Client: My target is a fungal rhodanese domain-containing protein, and the site mixes hydrophobic side chains with charged, polar loops. How does a nanobody cover the greasy parts while satisfying the polar groups beside them?

The target sequence: MSSITIATLPRMNRDALSALLLSTSSSPNDVAVVDVRDSDHVGGHIHSSTWVPSSTLDVRMPELIRILKDKPKVVFHCALSQQRGPSAALRYVRERESALGAEESQKQQVYVLEGGFVEWQEKYGKDTRLTEAYAEDIWREY

The starting nanobody: QVQLQESGGGLVQPGGSLRLSCAASGTNSRLNVAGWYRQAPGKERELVASIIGRIGTFYAESVEGRFTISRDNVKNTLYLQMNSLKPEDTAMYYCRDFLRKSWGQGTQVTVSS

In silico complex, binder last:
Amino acid sequence: MSSITIATLPRMNRDALSALLLSTSSSPNDVAVVDVRDSDHVGGHIHSSTWVPSSTLDVRMPELIRILKDKPKVVFHCALSQQRGPSAALRYVRERESALGAEESQKQQVYVLEGGFVEWQEKYGKDTRLTEAYAEDIWREY
Amino acid sequence: QVQLQESGGGLVQPGGSLRLSCAASGTNSRLNVAGWYRQAPGKERELVASIIGRIGTFYAESVEGRFTISRDNVKNTLYLQMNSLKPEDTAMYYCRDFLRKSWGQGTQVTVSS
Repeated sequence: MSSITIATLPRMNRDALSALLLSTSSSPNDVAVVDVRDSDHVGGHIHSSTWVPSSTLDVRMPELIRILKDKPKVVFHCALSQQRGPSAALRYVRERESALGAEESQKQQVYVLEGGFVEWQEKYGKDTRLTEAYAEDIWREY
Repeated sequence: QVQLQESGGGLVQPGGSLRLSCAASGTNSRLNVAGWYRQAPGKERELVASIIGRIGTFYAESVEGRFTISRDNVKNTLYLQMNSLKPEDTAMYYCRDFLRKSWGQGTQVTVSS
């Protein structure tokens, strides 16, 4: 029986994730970023992130578990990482354990990106190594 | 360094309305990426409404259709219009600037007959 909850899900701050994405000592394949924003998936996204709208998780979860099977680290986020991101991460952890068993599940560390894309873009939005399709005007008043 | 000041709380009967305001003092907070939280006694602080720049506004299910978040871009003031208030809305309400990671001191809303 899993003891993990929304409150106990590990969190990763934006600086730690940026370091992982830029590290020369780690493969870019060592971390995967899952963006679960829905219609608010605008204004940019984290480099190489996989977009899985939260509304589609019921259908796409088996595929997501399969494509991320061998990733050491997986980071989920939404706009603020207050609701959809944590819920998606929790579902993923539980369904992965059910699908792959406890031993295989323990090989992957799953995190929620603290502050979501909102905090990410404030610091890293203009950095084209870290952020794709950034539209600064959406985040400012004009 | 940024201080947020909430106001507009008070005692109101069920079904009543209140409008909360949040103003920033000091630096360059625009409150254009900001939200309202509430905390009832013995419970954790919860996000009830947020505004994310030009992307839109977002609400907790418990308040959707009753609460409206807005911002005055001239005054850089964040508002929460609360209609059809219920006793379960009783809480301390806090403003948060998500980009500056700052909180206000809170304003008490009490819904009681």

Consultant: Nothing here comes from an assay; every structure and effect on binding is a model's prediction. Numbering is sequential along each chain, with no antibody scheme. At the start, binder I52 in CDR2 rests on target L80, V118 and W139, while binder I55 lies against target D40, V42, I138 and W139. CDR1, CDR3 and the framework add further contacts.

Client: I only have budget for candidates that improve binding. Does G53Q qualify?

Consultant: It qualifies; predicted binding goes up, so it is kept. At this CDR2 position, glutamine only grazes target I138, as glycine does. The benefit may be indirect: binder R54 gains a hydrogen bond to the backbone of target R140, and binder N32 settles against target E141, though some packing elsewhere is lost.

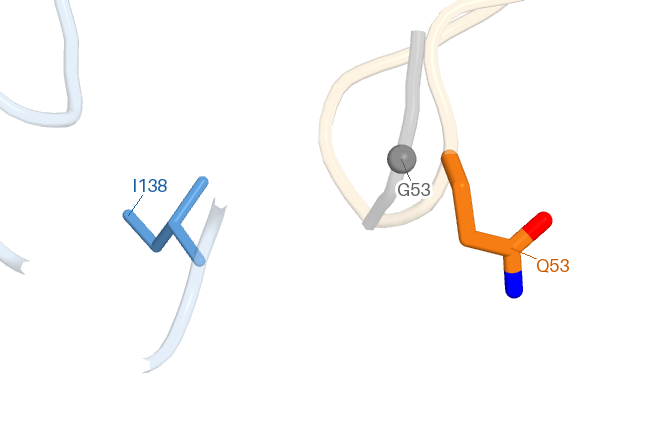
G53Q beside target I138, with the old side chain gray, the new one orange and target residues blue. The close-ups each come from a single predicted structure, whose polar contacts are dashed; the text goes by what most predictions agree on, which may be fewer bonds.

Client: Does the nanobody bind better with I52G?

Consultant: No, it is predicted to bind far worse. This CDR2 isoleucine lightly touches target A79, L80, V118 and W139, and without it no reliable pose emerges. It may fill hydrophobic space or support its own loop, which glycine would leave more flexible.

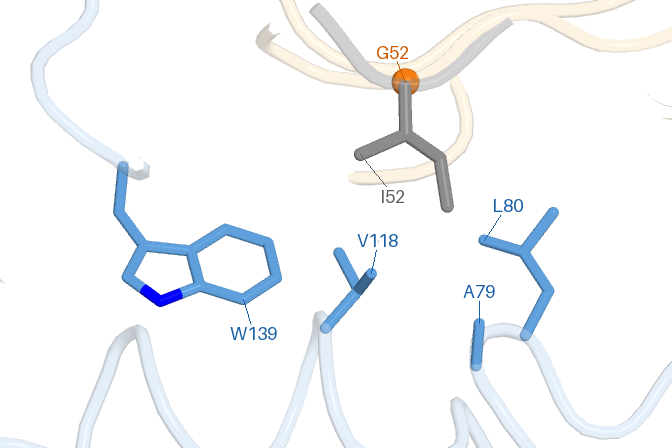
I52G laid onto the earlier pose, near target A79, L80, V118 and W139.

Client: Are I55D, T57I and F58S together expected to enhance or reduce affinity?

Consultant: They are expected to enhance it, and all three CDR2 mutations carry forward. The pose shifts. Binder residue 55 trades its largely hydrophobic packing for a backbone hydrogen bond to target S39. Binder residue 57, previously without a steady partner, bonds to the same serine through its backbone. Binder S58 hydrogen-bonds to target R84, whereas the phenylalanine leaned on target D40. Polar contacts may suit these loops better, but this candidate cannot apportion the credit.

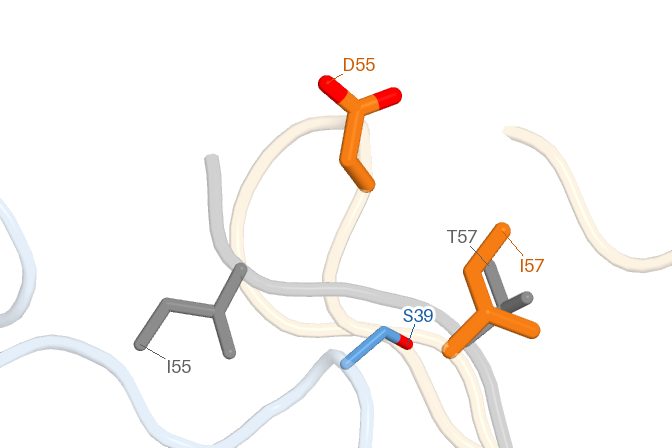
I55D and T57I near target S39, with the old binder laid onto the new pose.

Client: Does reverting just one, with D55I, earn a place in my budget?

Consultant: It doesn't; computed binding goes down. Isoleucine regains its packing on target D40, V42, I138 and W139, but the pose shifts and its backbone bond to target S39 goes, as does the bond from binder Y37 to target Q82. Aspartate therefore seems to contribute in its own right.

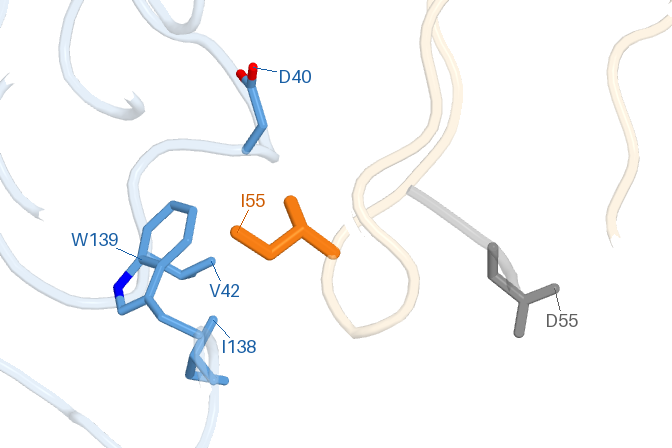
D55I near target D40, V42, I138 and W139, with the old binder laid onto the new pose.

Client: Is binding better with R100I?

Consultant: No, the prediction is far worse. This CDR3 arginine forms a salt bridge with target E141, whereas isoleucine merely lies against it. Binder N32 also loses its bond to the backbone of target R140. A hydrocarbon is probably a poor neighbor for that carboxylate.

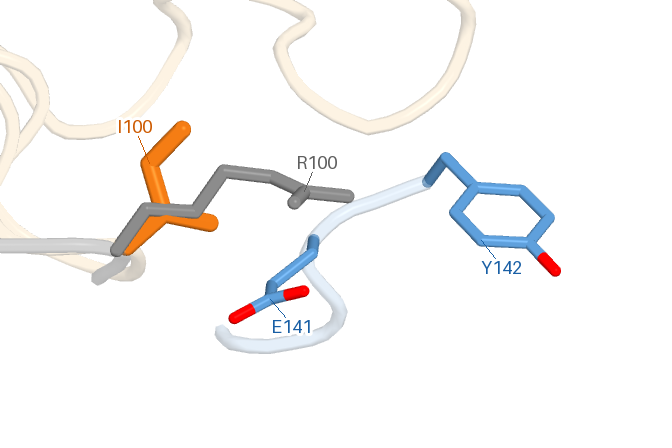
R100I beside target E141 and Y142.

Client: Which way is Q53G, restoring the original glycine, expected to move affinity?

Consultant: Expected affinity rises, making this the best design so far. Glutamine by now packs against target I138 and bonds to its backbone; glycine only brushes it. Binder R30 in CDR1, however, gains hydrogen bonds to the backbone of target D137 and R140. These may outweigh the losses, which include binder D55's bond to target S39 and binder R100's salt bridge. Glutamine's value apparently depends on its neighbors, which have changed since it was introduced.

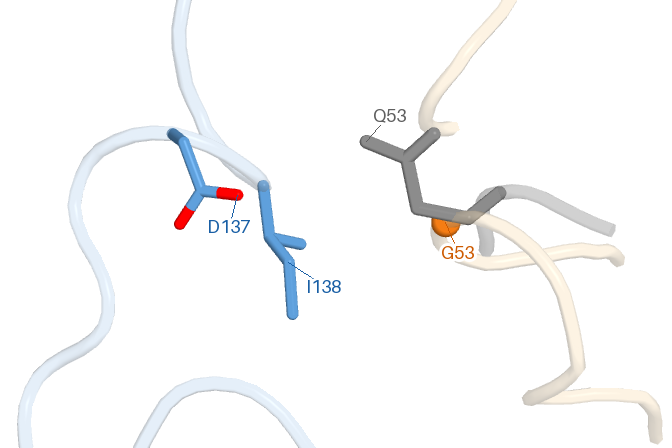
Q53G beside target D137 and I138.

Client: Is G56Y worth paying for?

Consultant: It isn't; predicted binding drops sharply. This CDR2 glycine skims target S39, D40 and V42, and tyrosine presses against the last two. Meanwhile, binder R30 loses both bonds to the target backbone, and like charges approach: binder D97 to target E141, and binder K101 to target R14. The ring's bulk may disturb the wider fit.

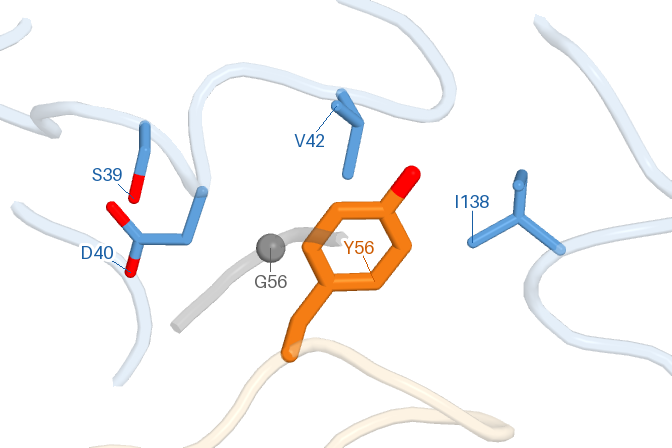
G56Y near target S39, D40, V42 and I138.

Client: Does R30D make it bind better?

Consultant: No, far worse in the model. Besides its hydrogen bonds, the arginine stretches along target R140, E141 and Y142. Aspartate hardly reaches target R140. Although the mutation removes a close pairing of positive charges, the arginine's reach and hydrogen-bond donors seem to matter more.

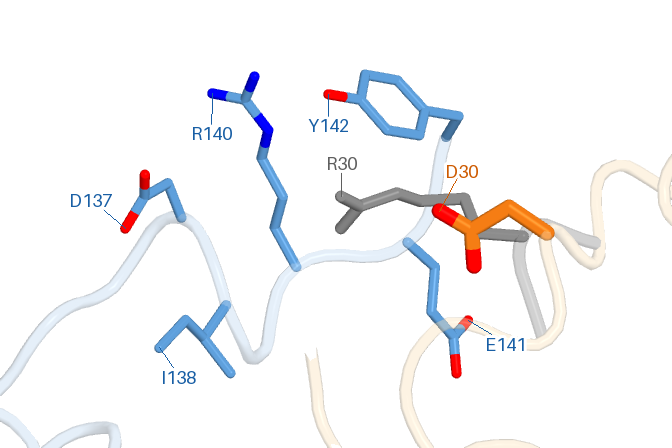
R30D near target D137, I138, R140, E141 and Y142.

Client: Should I expect G53Q, I57L and L99V together to enhance or reduce affinity?

Consultant: Expect a large reduction. Binder Q53 again bonds to the backbone of target I138, and binder L57 keeps the backbone bond to target S39. In CDR3, valine retains leucine's contact with target E141 but loses target W139. That lost hydrophobic contact is a plausible cause, though no mutation is isolated. Binder R100's salt bridge returns without rescuing the candidate.

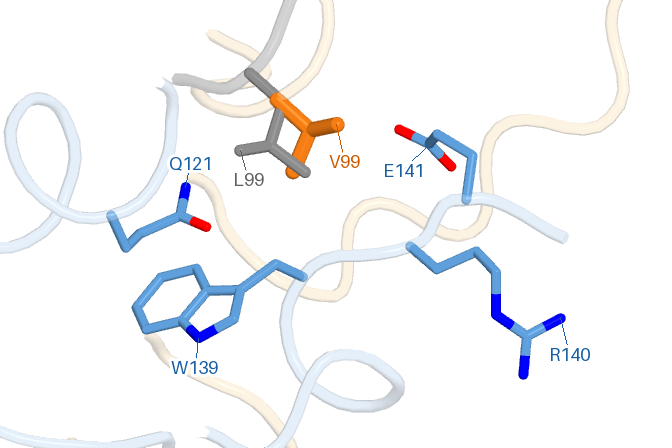
L99V near target Q121, W139, R140 and E141.

Client: Does V33N qualify for the budget?

Consultant: It doesn't; modelled binding falls steeply. This CDR1 valine sits on target V118 and W139, while asparagine keeps only the first contact. The pose shifts, and binder R30 loses its bonds to the target backbone. A polar amide probably suits this hydrophobic patch poorly.

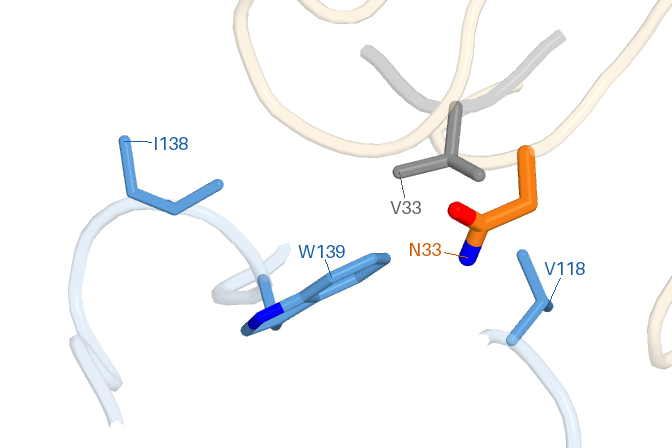
V33N near target V118, I138 and W139.

Client: Does it bind better with R30Y, N32V and S58R?

Consultant: No, it is computed to be far worse, with no dependable pose. All three original residues make hydrogen bonds: binder R30 to the backbone of target D137 and R140, binder N32 to the backbone of target I138, and binder S58 to target R84. Valine's side chain cannot hydrogen-bond, and arginine might repel target R84, but the individual effects are unknown.

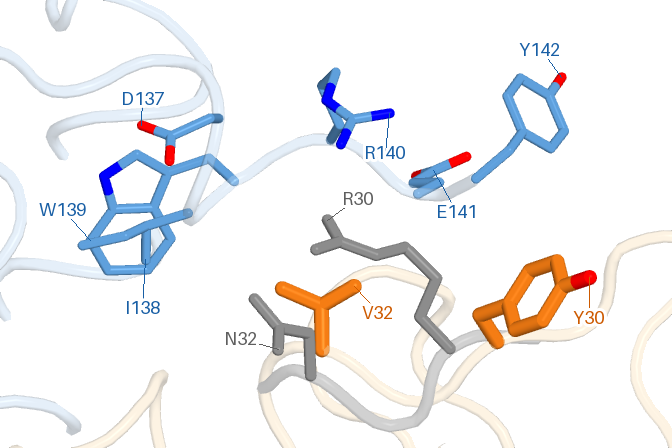
R30Y and N32V laid onto the earlier pose, near target D137 through Y142.

Client: Is the combination of R30L, I57H and L99Y expected to be enhancing or reducing?

Consultant: It is expected to be strongly reducing. Binder L30 keeps only the packing on target Y142 and loses the arginine's hydrogen bonds. Binder H57 preserves the backbone bond to target S39, while binder Y99 touches target E141 but no longer W139. Either loss could matter, and their effects cannot be separated.

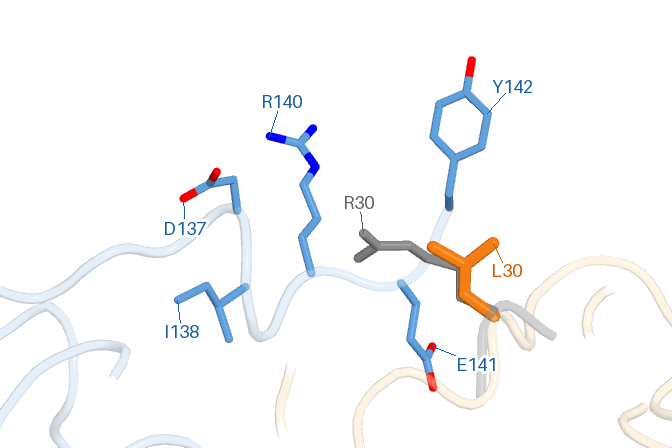
R30L near target D137, I138, R140, E141 and Y142.

Client: Can I justify spending on N32D?

Consultant: No; predicted binding goes down a long way, and the nanobody cannot be placed with confidence. This CDR1 asparagine bonds to the backbone of target I138. Aspartate has a similar shape but lacks the amide donor, and it would bring negative charge near target D137 and E141. Either could explain the drop.

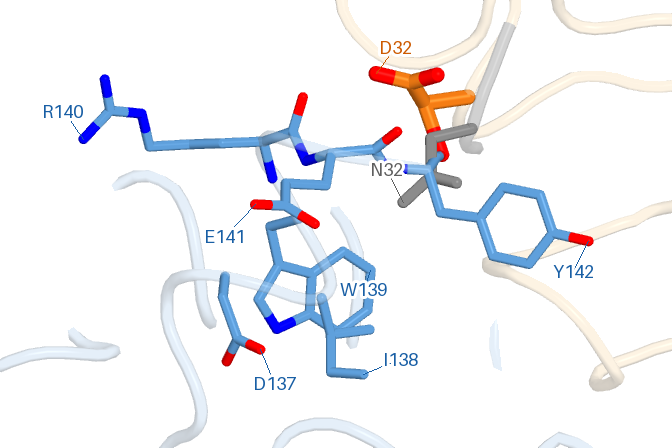
N32D near target D137 through Y142.

Client: With binder G53 restored, does D55I give better binding?

Consultant: No, predicted binding is worse. Here both aspartate and isoleucine make only glancing contact with target S39, so the contacts don't explain the difference. Aspartate stays.

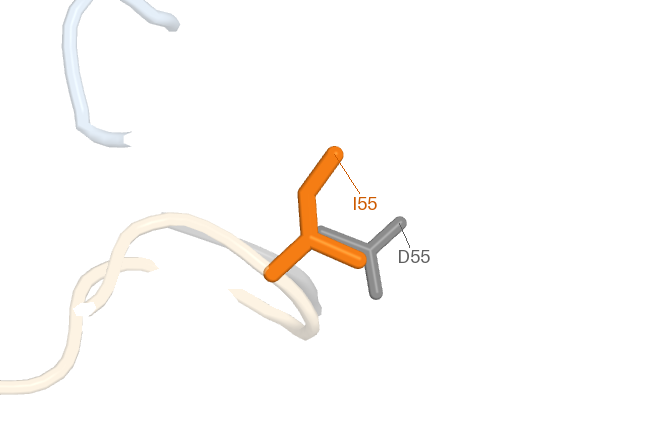
D55I, with no target residue close enough to be drawn.

Client: Is F98L expected to enhance or reduce affinity?

Consultant: It is expected to do neither. Both side chains rest on target L80, suggesting that this CDR3 contact needs hydrophobic surface more than an aromatic ring. The best design so far keeps its phenylalanine.

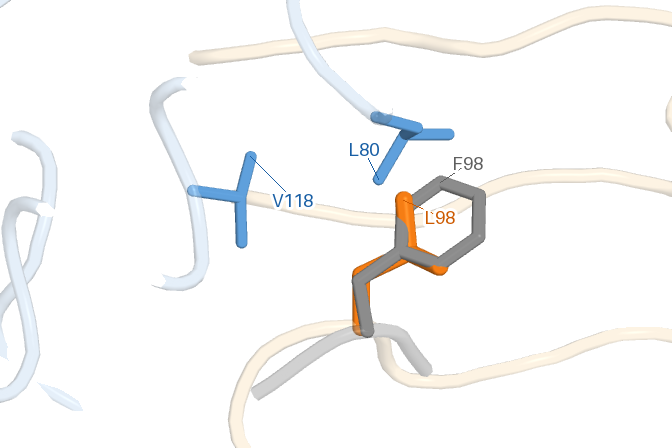
F98L near target L80 and V118.

Client: Which design comes out best overall?

Consultant: The one carrying I55D, T57I and F58S, with glycine back at binder position 53. It is predicted to bind far better than the start, and its interface is modelled with confidence.

Its sequence: QVQLQESGGGLVQPGGSLRLSCAASGTNSRLNVAGWYRQAPGKERELVASIIGRDGISYAESVEGRFTISRDNVKNTLYLQMNSLKPEDTAMYYCRDFLRKSWGQGTQVTVSS

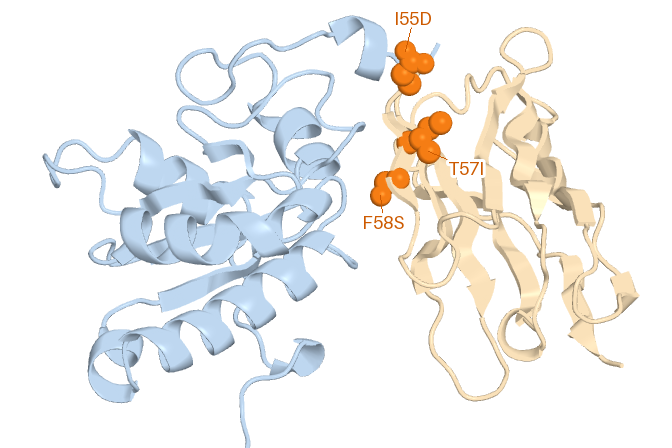
The whole final complex, with the target pale blue, the binder pale orange and side chains that differ from the start as orange spheres.

Client: So what does this target want from a binder?

Consultant: The predictions favor hydrophobic cover bordered by hydrogen bonds. Binder V33, I52 and L99 gather around target W139, and binder L47 and F98 cover target L80, with leucine serving about equally well at 98. In CDR1, they favor side-chain donors, R30 and N32, facing the target backbone at D137, I138 and R140.

In CDR2, the favored combination is D55, I57 and S58, the latter two bonding to target S39 and R84 respectively, with glycines at 53 and 56. Binder Y37 adds a hydrogen bond to target Q82, and binder K101 a salt bridge to target E122. Arginine is preferred over isoleucine at binder position 100, although its salt bridge is absent from the final pose.

On the binder, the predictions argue against stripping the side chain from 52, putting a bulky ring at 56, making 33 polar, returning 55 to isoleucine, or replacing the donors at 30 and 32 with aspartate. Extra local packing can come at the cost of hydrogen bonds elsewhere, so judge each mutation across the whole interface, and reconsider it when its neighbors change.